The starting design was a 92-residue minibinder that sat with two of its helices against a largely helical patch of its target, the chemotaxis protein CheY from Idiomarinaceae. All structures and effects described here came from computer predictions of the interface, not from measurements.

Target sequence: MRKVLIADDDFISLEVLKAMLANFEVSILTAMTGEEALNLAGEAPVLIFLDYEMPDMSGAEVCQELRQSDMHKNTPVIAITSHQSASEMSACREAGMNATLHKPVSPEALSELMTEYL

Starting binder sequence: MAEVTKDEAKALAKRVEELVREYKELGGRSAEQNAEILDALSAVANFKGMIGDPAFRKLSPEEQQEHLDEAAEDIEEAIATLERIIRELRAQ

Structure prediction before any mutation:
Amino acid sequence: MRKVLIADDDFISLEVLKAMLANFEVSILTAMTGEEALNLAGEAPVLIFLDYEMPDMSGAEVCQELRQSDMHKNTPVIAITSHQSASEMSACREAGMNATLHKPVSPEALSELMTEYL
Amino acid sequence: MAEVTKDEAKALAKRVEELVREYKELGGRSAEQNAEILDALSAVANFKGMIGDPAFRKLSPEEQQEHLDEAAEDIEEAIATLERIIRELRAQ
Repeated sequence: MRKVLIADDDFISLEVLKAMLANFEVSILTAMTGEEALNLAGEAPVLIFLDYEMPDMSGAEVCQELRQSDMHKNTPVIAITSHQSASEMSACREAGMNATLHKPVSPEALSELMTEYL
Repeated sequence: MAEVTKDEAKALAKRVEELVREYKELGGRSAEQNAEILDALSAVANFKGMIGDPAFRKLSPEEQQEHLDEAAEDIEEAIATLERIIRELRAQ
């Protein structure tokens, strides 16, 4: 089964997103830090969701690390953010992230992303 | 109706986290139960987003209290829903 990695430092936010993804035929890897996300990326997830603000690394910084590996040069990486500032969106694009989701994540927006990238 | 403090609302949210850890050790959830769980968890996520939003702190004290009271009611309903689901899962 294809694997999806989700990373968010908030336990409930992870459980919300995991529950929303339960309607898709995927296996979920969960991380609560950027370092955990990088470690789990070695399990070859085909889609990665990163909360932008995490205690050790931003989502953009995690994505920058992912793009240095051949495994994740082209893996879709989605930023999840509470803010919609132009500067934050620019940082996500410069890090090589493919799209953003605004919190609270709507089922419709998630479904559109899953259709586009999975 | 008694006024809910921010700390009391946080304690309710922490109770939800405990219930999540409990039901995750129980298998066999139906699609309907999963949908109810998502709604319950969303109440806590909404509360956490609200208290972390700078716009909330700009509201009048009365408006802040109305939102805290509403959030607490939503989270109490979430707790009841999760407790019922756990009972259902343990009975199967």

On the binder's first helix, Glu17, Val20 and Arg21 gathered around target Phe11, while Lys24 formed a salt bridge with target Glu15. On its second helix, Leu38 lay against target Val16, Ala19 and Met20, Leu41 and Val44 met target Ile12, and Lys48 paired with target Asp10. Each variant was made from, and compared with, the best design so far, called the working design. Residues belong to the binder unless marked as the target's.

## Val44→Phe

In simulations of the complex, the Val44→Phe variant bound far less favorably than the starting design. Valine on the second helix had rested against target Ile12, whereas phenylalanine left the binder without a reliable placement. Both are hydrophobic, so the likely difficulty was fitting a large ring into a space suited to a short, branched side chain. Val44 stayed.

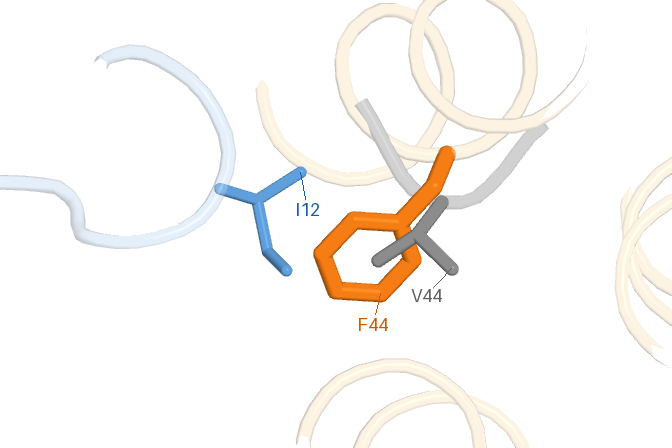
Val44→Phe beside target Ile12, with the old side chain in gray, the new one in orange and the target residue in blue. Throughout, dashed lines are the polar contacts of just the one model drawn; the discussion ignores those that don't recur across predictions.

## Lys24→Arg

The expectation from modelling was that Lys24→Arg left binding about unchanged. Arginine kept the salt bridge from the first helix to target Glu15, shifted its packing from that residue to target Phe11, and no longer sat close to the like charge of target Lys18. Either long, positive side chain seemed able to serve here, and the working design kept lysine.

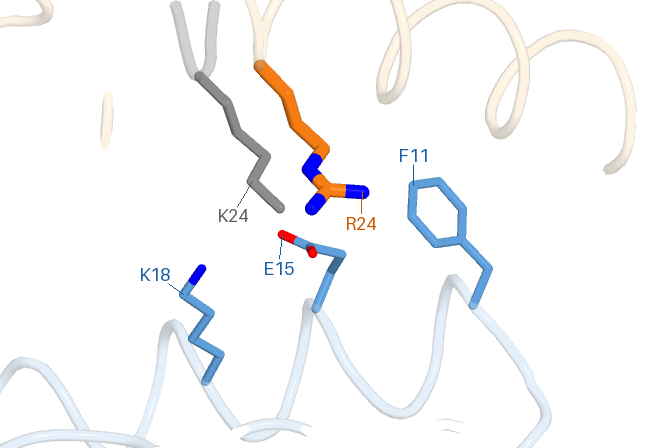
Lys24→Arg with target Phe11, Glu15 and Lys18.

## Glu17→Gln

For Glu17→Gln, the computed verdict was that binding was destabilized. Glutamate had leaned on target Phe11 and Ile12 from the first helix, but the variant could not be positioned with confidence. Glutamine has nearly the same shape without the charge, which suggested that the charge mattered, although no salt bridge to the target explained why. The substitution was dropped.

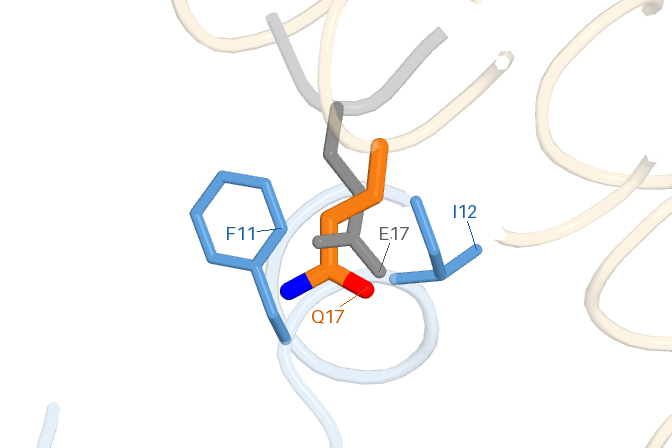
Glu17→Gln near target Phe11 and Ile12.

## Lys48→Ala

Per the model, Lys48→Ala probably impaired recognition of the target. Lysine had reached from the second helix to form a salt bridge with Asp10, in a target loop. Alanine has neither the length nor the charge to do that, a plausible reason for the loss, though no dependable structure showed its contacts. Lys48 remained.

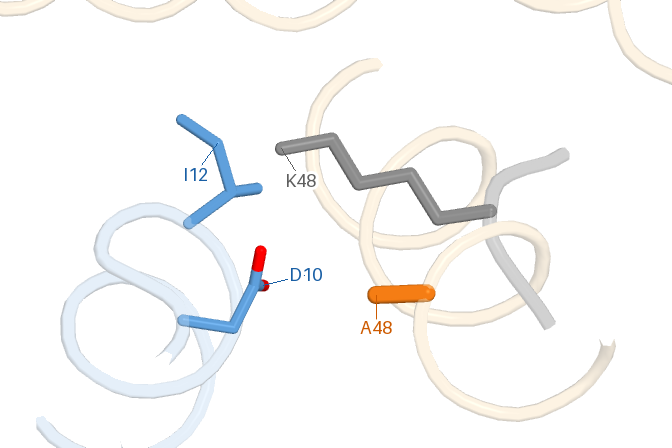
Lys48→Ala with target Asp10 and Ile12.

## Glu17→His

The predicted interaction of the Glu17→His variant lost a great deal of strength against the working design. Where glutamate had touched target Phe11 and Ile12, histidine gave no trustworthy arrangement to inspect. Like glutamine, it removed the negative charge, and its rigid ring may also have fitted poorly beside those two bulky residues. Glutamate was kept.

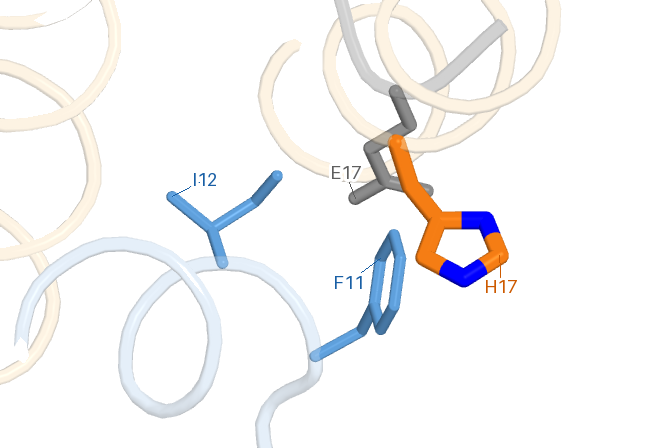
Glu17→His beside target Phe11 and Ile12.

## Leu41→Ala

After Leu41→Ala, the binder showed a predicted loss in affinity relative to the working design. This second-helix leucine had spanned target Ile12 and Glu15, and without it the binder's position became uncertain. Alanine suits a helix well, but its single methyl group probably could not cover the same surface. Leucine stayed in place.

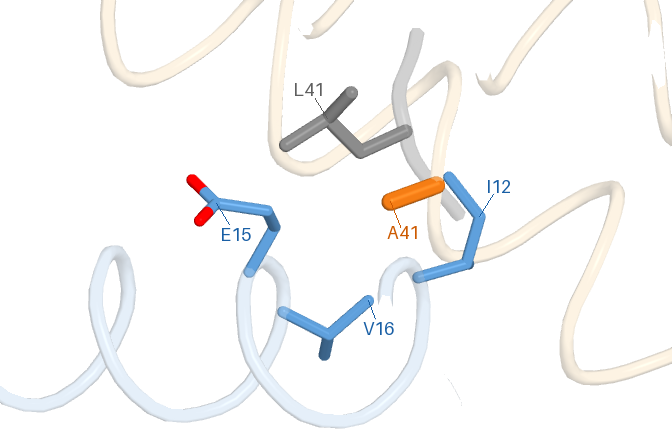
Leu41→Ala with target Ile12, Glu15 and Val16.

## Leu38→Phe

When the complex was simulated, the Leu38→Phe variant bound much less favorably than the working design. Leucine had fitted against the nonpolar patch of target Val16, Ala19 and Met20, while phenylalanine yielded no convincing bound structure. As at position 44, being hydrophobic was apparently not enough, perhaps because a broad, flat ring could not follow the same contours. The variant was set aside.

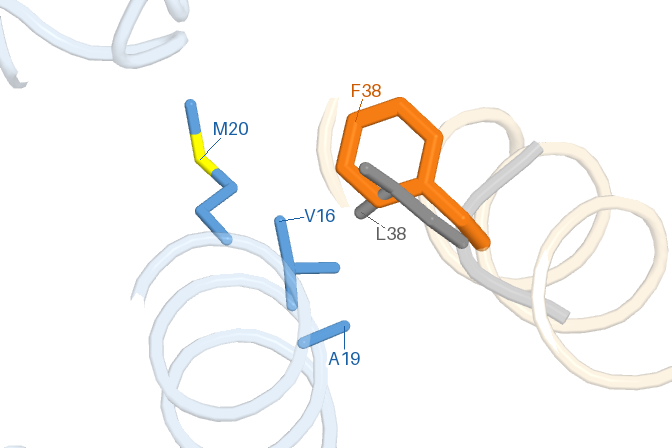
Leu38→Phe near target Val16, Ala19 and Met20.

## Ser42→Met

The prediction for Ser42→Met was that it strengthened binding. Serine on the second helix had only grazed target Val16. Methionine packed against it, and neighboring Leu41 gained a contact with the same residue. A long, flexible, nonpolar side chain probably covered hydrophobic surface that the small, polar serine could hardly reach. Met42 entered the working design.

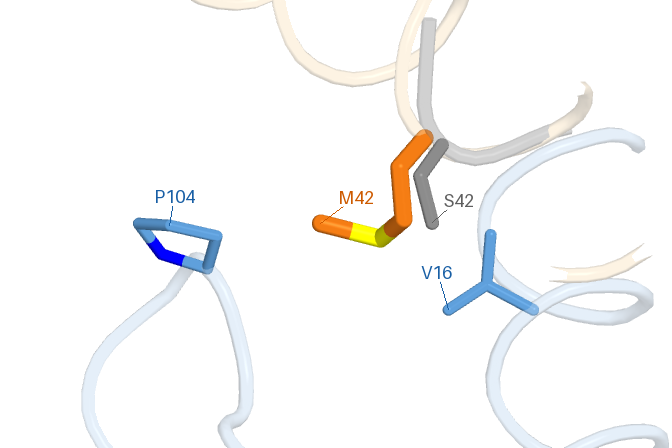
Ser42→Met with target Val16 and Pro104.

## Lys48→Tyr

The modelled verdict on Lys48→Tyr was a large destabilization of binding relative to the new working design. Lysine's salt bridge with target Asp10 gave way to a complex too uncertain to interpret. Tyrosine offers no positive charge, and its stiff aromatic ring may have been hard to accommodate beside the target's loop. Lysine was retained.

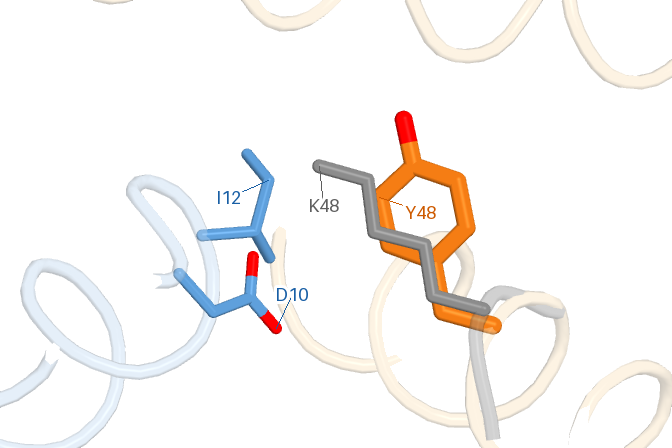
Lys48→Tyr beside target Asp10 and Ile12.

## Glu17→Asp

According to the model, Glu17→Asp probably weakened recognition of the target. Aspartate kept the negative charge and the contact with target Ile12 but, being one carbon shorter, no longer packed against target Phe11. Together with the glutamine and histidine variants, this suggested that the position benefited from both glutamate's reach and its charge. Glu17 stayed.

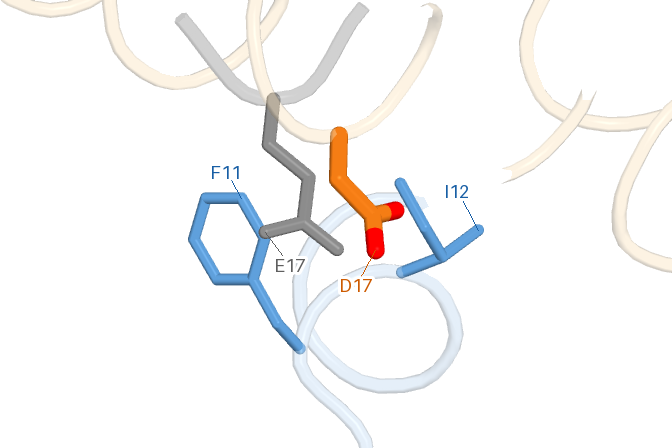
Glu17→Asp with target Phe11 and Ile12.

## Leu38→Glu

The interaction computed for the Leu38→Glu variant lost strength against the working design. Leucine had covered target Val16, Ala19 and Met20, and no reliable placement emerged for its replacement. Burying a carboxylate on such a patch means shedding water without gaining a charged partner, which was a likely source of the loss. Leu38 was kept.

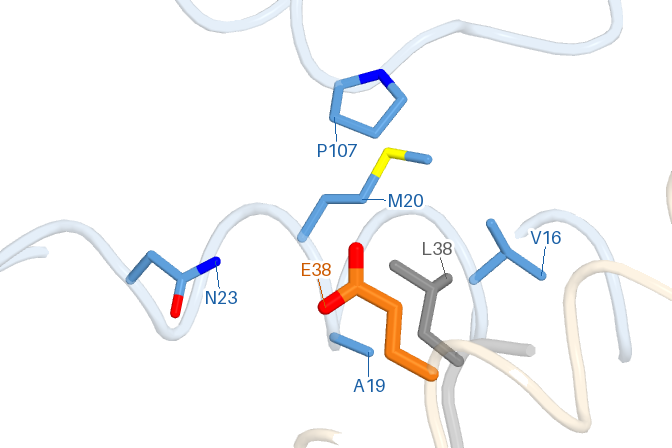
Leu38→Glu with target Val16, Ala19, Met20, Asn23 and Pro107.

## Gly49→Ala

After Gly49→Ala, the binder showed a predicted gain in affinity over the working design. Glycine had made no consistent contact with the target, whereas alanine's methyl group rested on Pro104 in a target loop. Alanine also favors a helical backbone more than glycine does, so it may have steadied the second helix as well. Ala49 was carried forward alongside Met42.

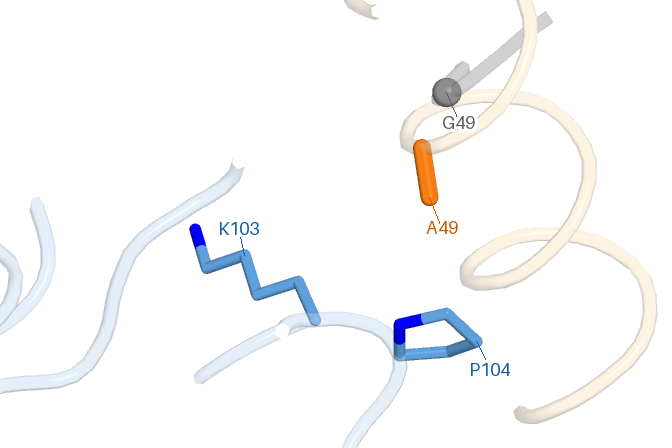
Gly49→Ala near target Lys103 and Pro104.

## Lys48→Asn

In simulations, the Lys48→Asn variant bound about as favorably as the working design. Lysine had both packed against target Asp10 and formed a salt bridge with it, while asparagine only brushed it. However, Glu17, which by now lay near the like charge of target Asp10, no longer did so in the variant. Relief of that repulsion may have offset the lost bridge, which was evidently dispensable in this setting. With no gain, Lys48 stayed.

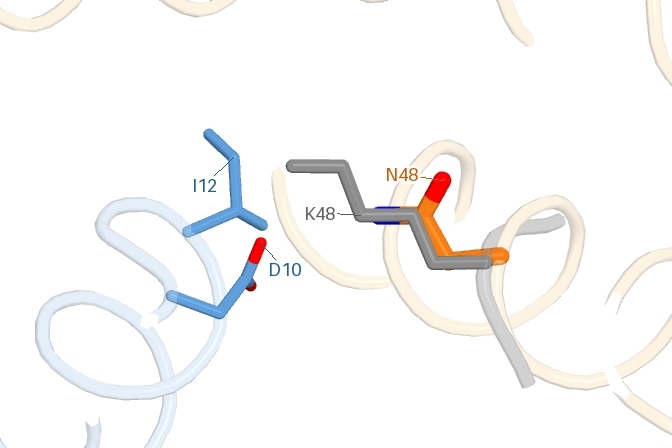
Lys48→Asn with target Asp10 and Ile12.

## Val20→Asn

Val20→Asn was expected, from the modelling, to weaken binding severely. Valine on the first helix had nestled against target Phe11 and Glu15, but with asparagine the binder had no well-defined position. The two side chains are similar in size, so the probable cause was a polar amide occupying a site that favored nonpolar packing. Valine remained.

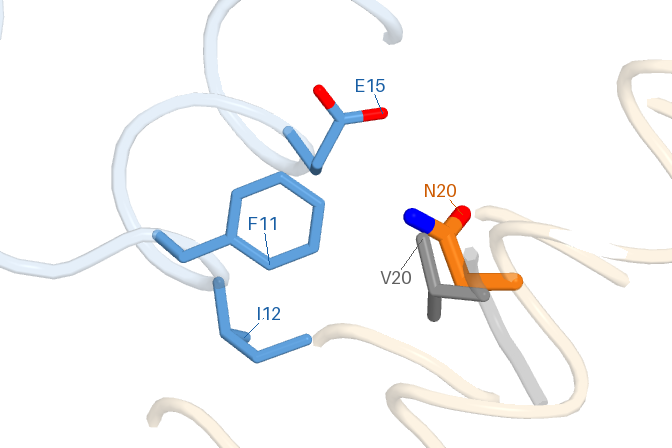
Val20→Asn beside target Phe11, Ile12 and Glu15.

## Lys48→Arg

For Lys48→Arg, the predicted verdict was less stable binding. Arginine preserved the salt bridge with target Asp10 but lost lysine's packing against it, while Leu38 gained a contact with target Val16. These changes did not readily explain the result. Since neutral asparagine had been tolerated, side-chain fit may have mattered more here than positive charge alone. Arginine was not adopted.

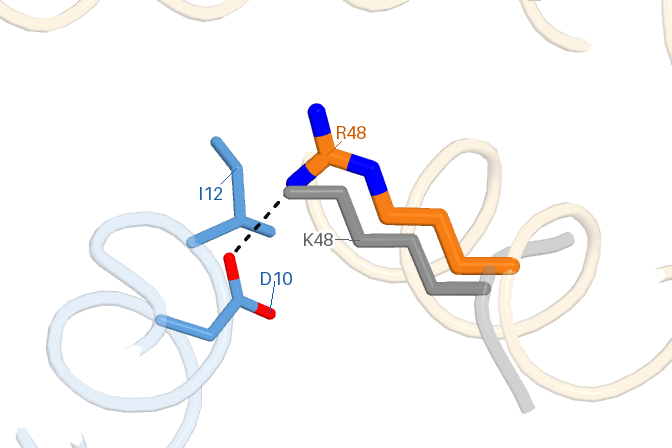
Lys48→Arg near target Asp10 and Ile12.

## Arg21→Glu

Per the model, Arg21→Glu probably impaired recognition of the target, and by a wide margin. Glutamate touched target Phe11, as arginine had. Elsewhere, Lys24 lost its packing against target Glu15, and Met42 lost a contact it had by then made with target Met20, although Glu17 was no longer close to target Asp10. Reversing a charge one helical turn from Glu17, facing an acidic stretch of the target, may have shifted the whole binder. Arg21 was retained.

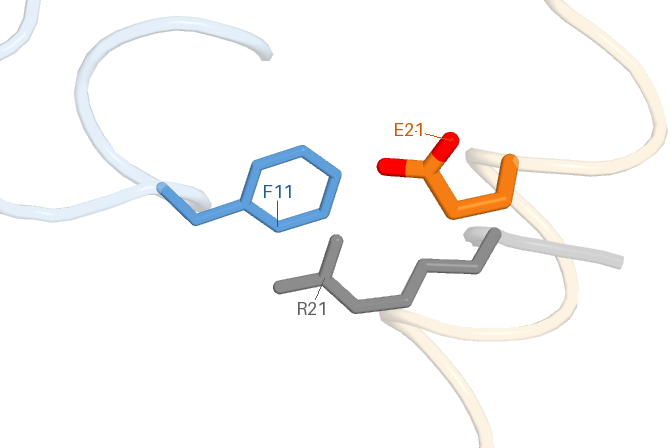
Arg21→Glu beside target Phe11.

## Tyr23→Ile

The modelled interaction of the Tyr23→Ile variant gained strength over the working design. Tyrosine on the first helix had only skimmed target Glu15, and isoleucine made no persistent target contact. Meanwhile, Leu38 gained packing against target Val16, and Val20 lost its contact with target Glu15. The contacts left the benefit largely unexplained, though a small adjustment in how the helices sat was possible. Ile23 was carried forward.

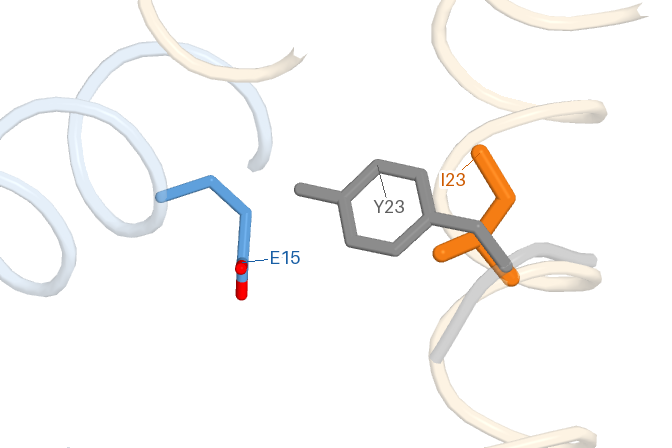
Tyr23→Ile near target Glu15.

## The resulting design

The best design overall carried Tyr23→Ile/Ser42→Met/Gly49→Ala. It was predicted to bind far better than the starting design, and its interface was modelled with confidence.

Final binder sequence: MAEVTKDEAKALAKRVEELVREIKELGGRSAEQNAEILDALMAVANFKAMIGDPAFRKLSPEEQQEHLDEAAEDIEEAIATLERIIRELRAQ

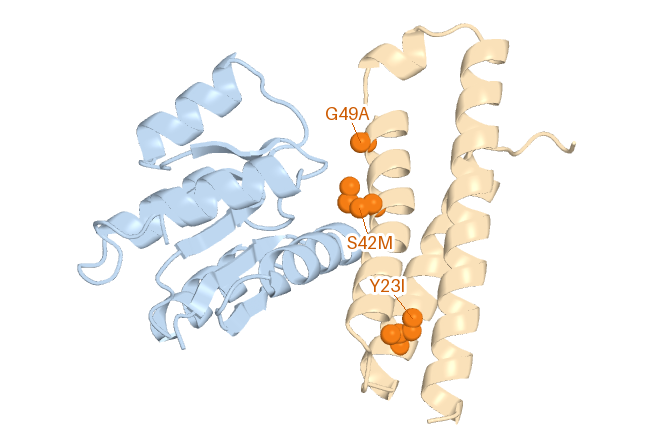
The whole final complex, with the target in pale blue, the binder in pale orange and the side chains that differ from the start as orange spheres.

Against this face of CheY, the predictions favored a second helix lined with well-sized nonpolar side chains. Leu38 and Met42 covered target Val16 and Met20, Leu41 and Val44 met target Ile12, and the small Ala49 reached target Pro104. On the first helix, they favored a full-length glutamate at 17, a nonpolar valine at 20 and a positive arginine at 21, all around target Phe11, with isoleucine preferred to tyrosine just off the interface at 23.

Opposite the target's acidic residues there was some latitude: lysine or arginine served at 24 beside target Glu15, and lysine or asparagine at 48 beside target Asp10, though alanine and arginine fell short there. The predictions argued against aromatic rings at 17, 38, 44 and 48, shorter side chains at 17 and 41, a neutral amide at 17 or 20, and a negative charge at 21 or 38.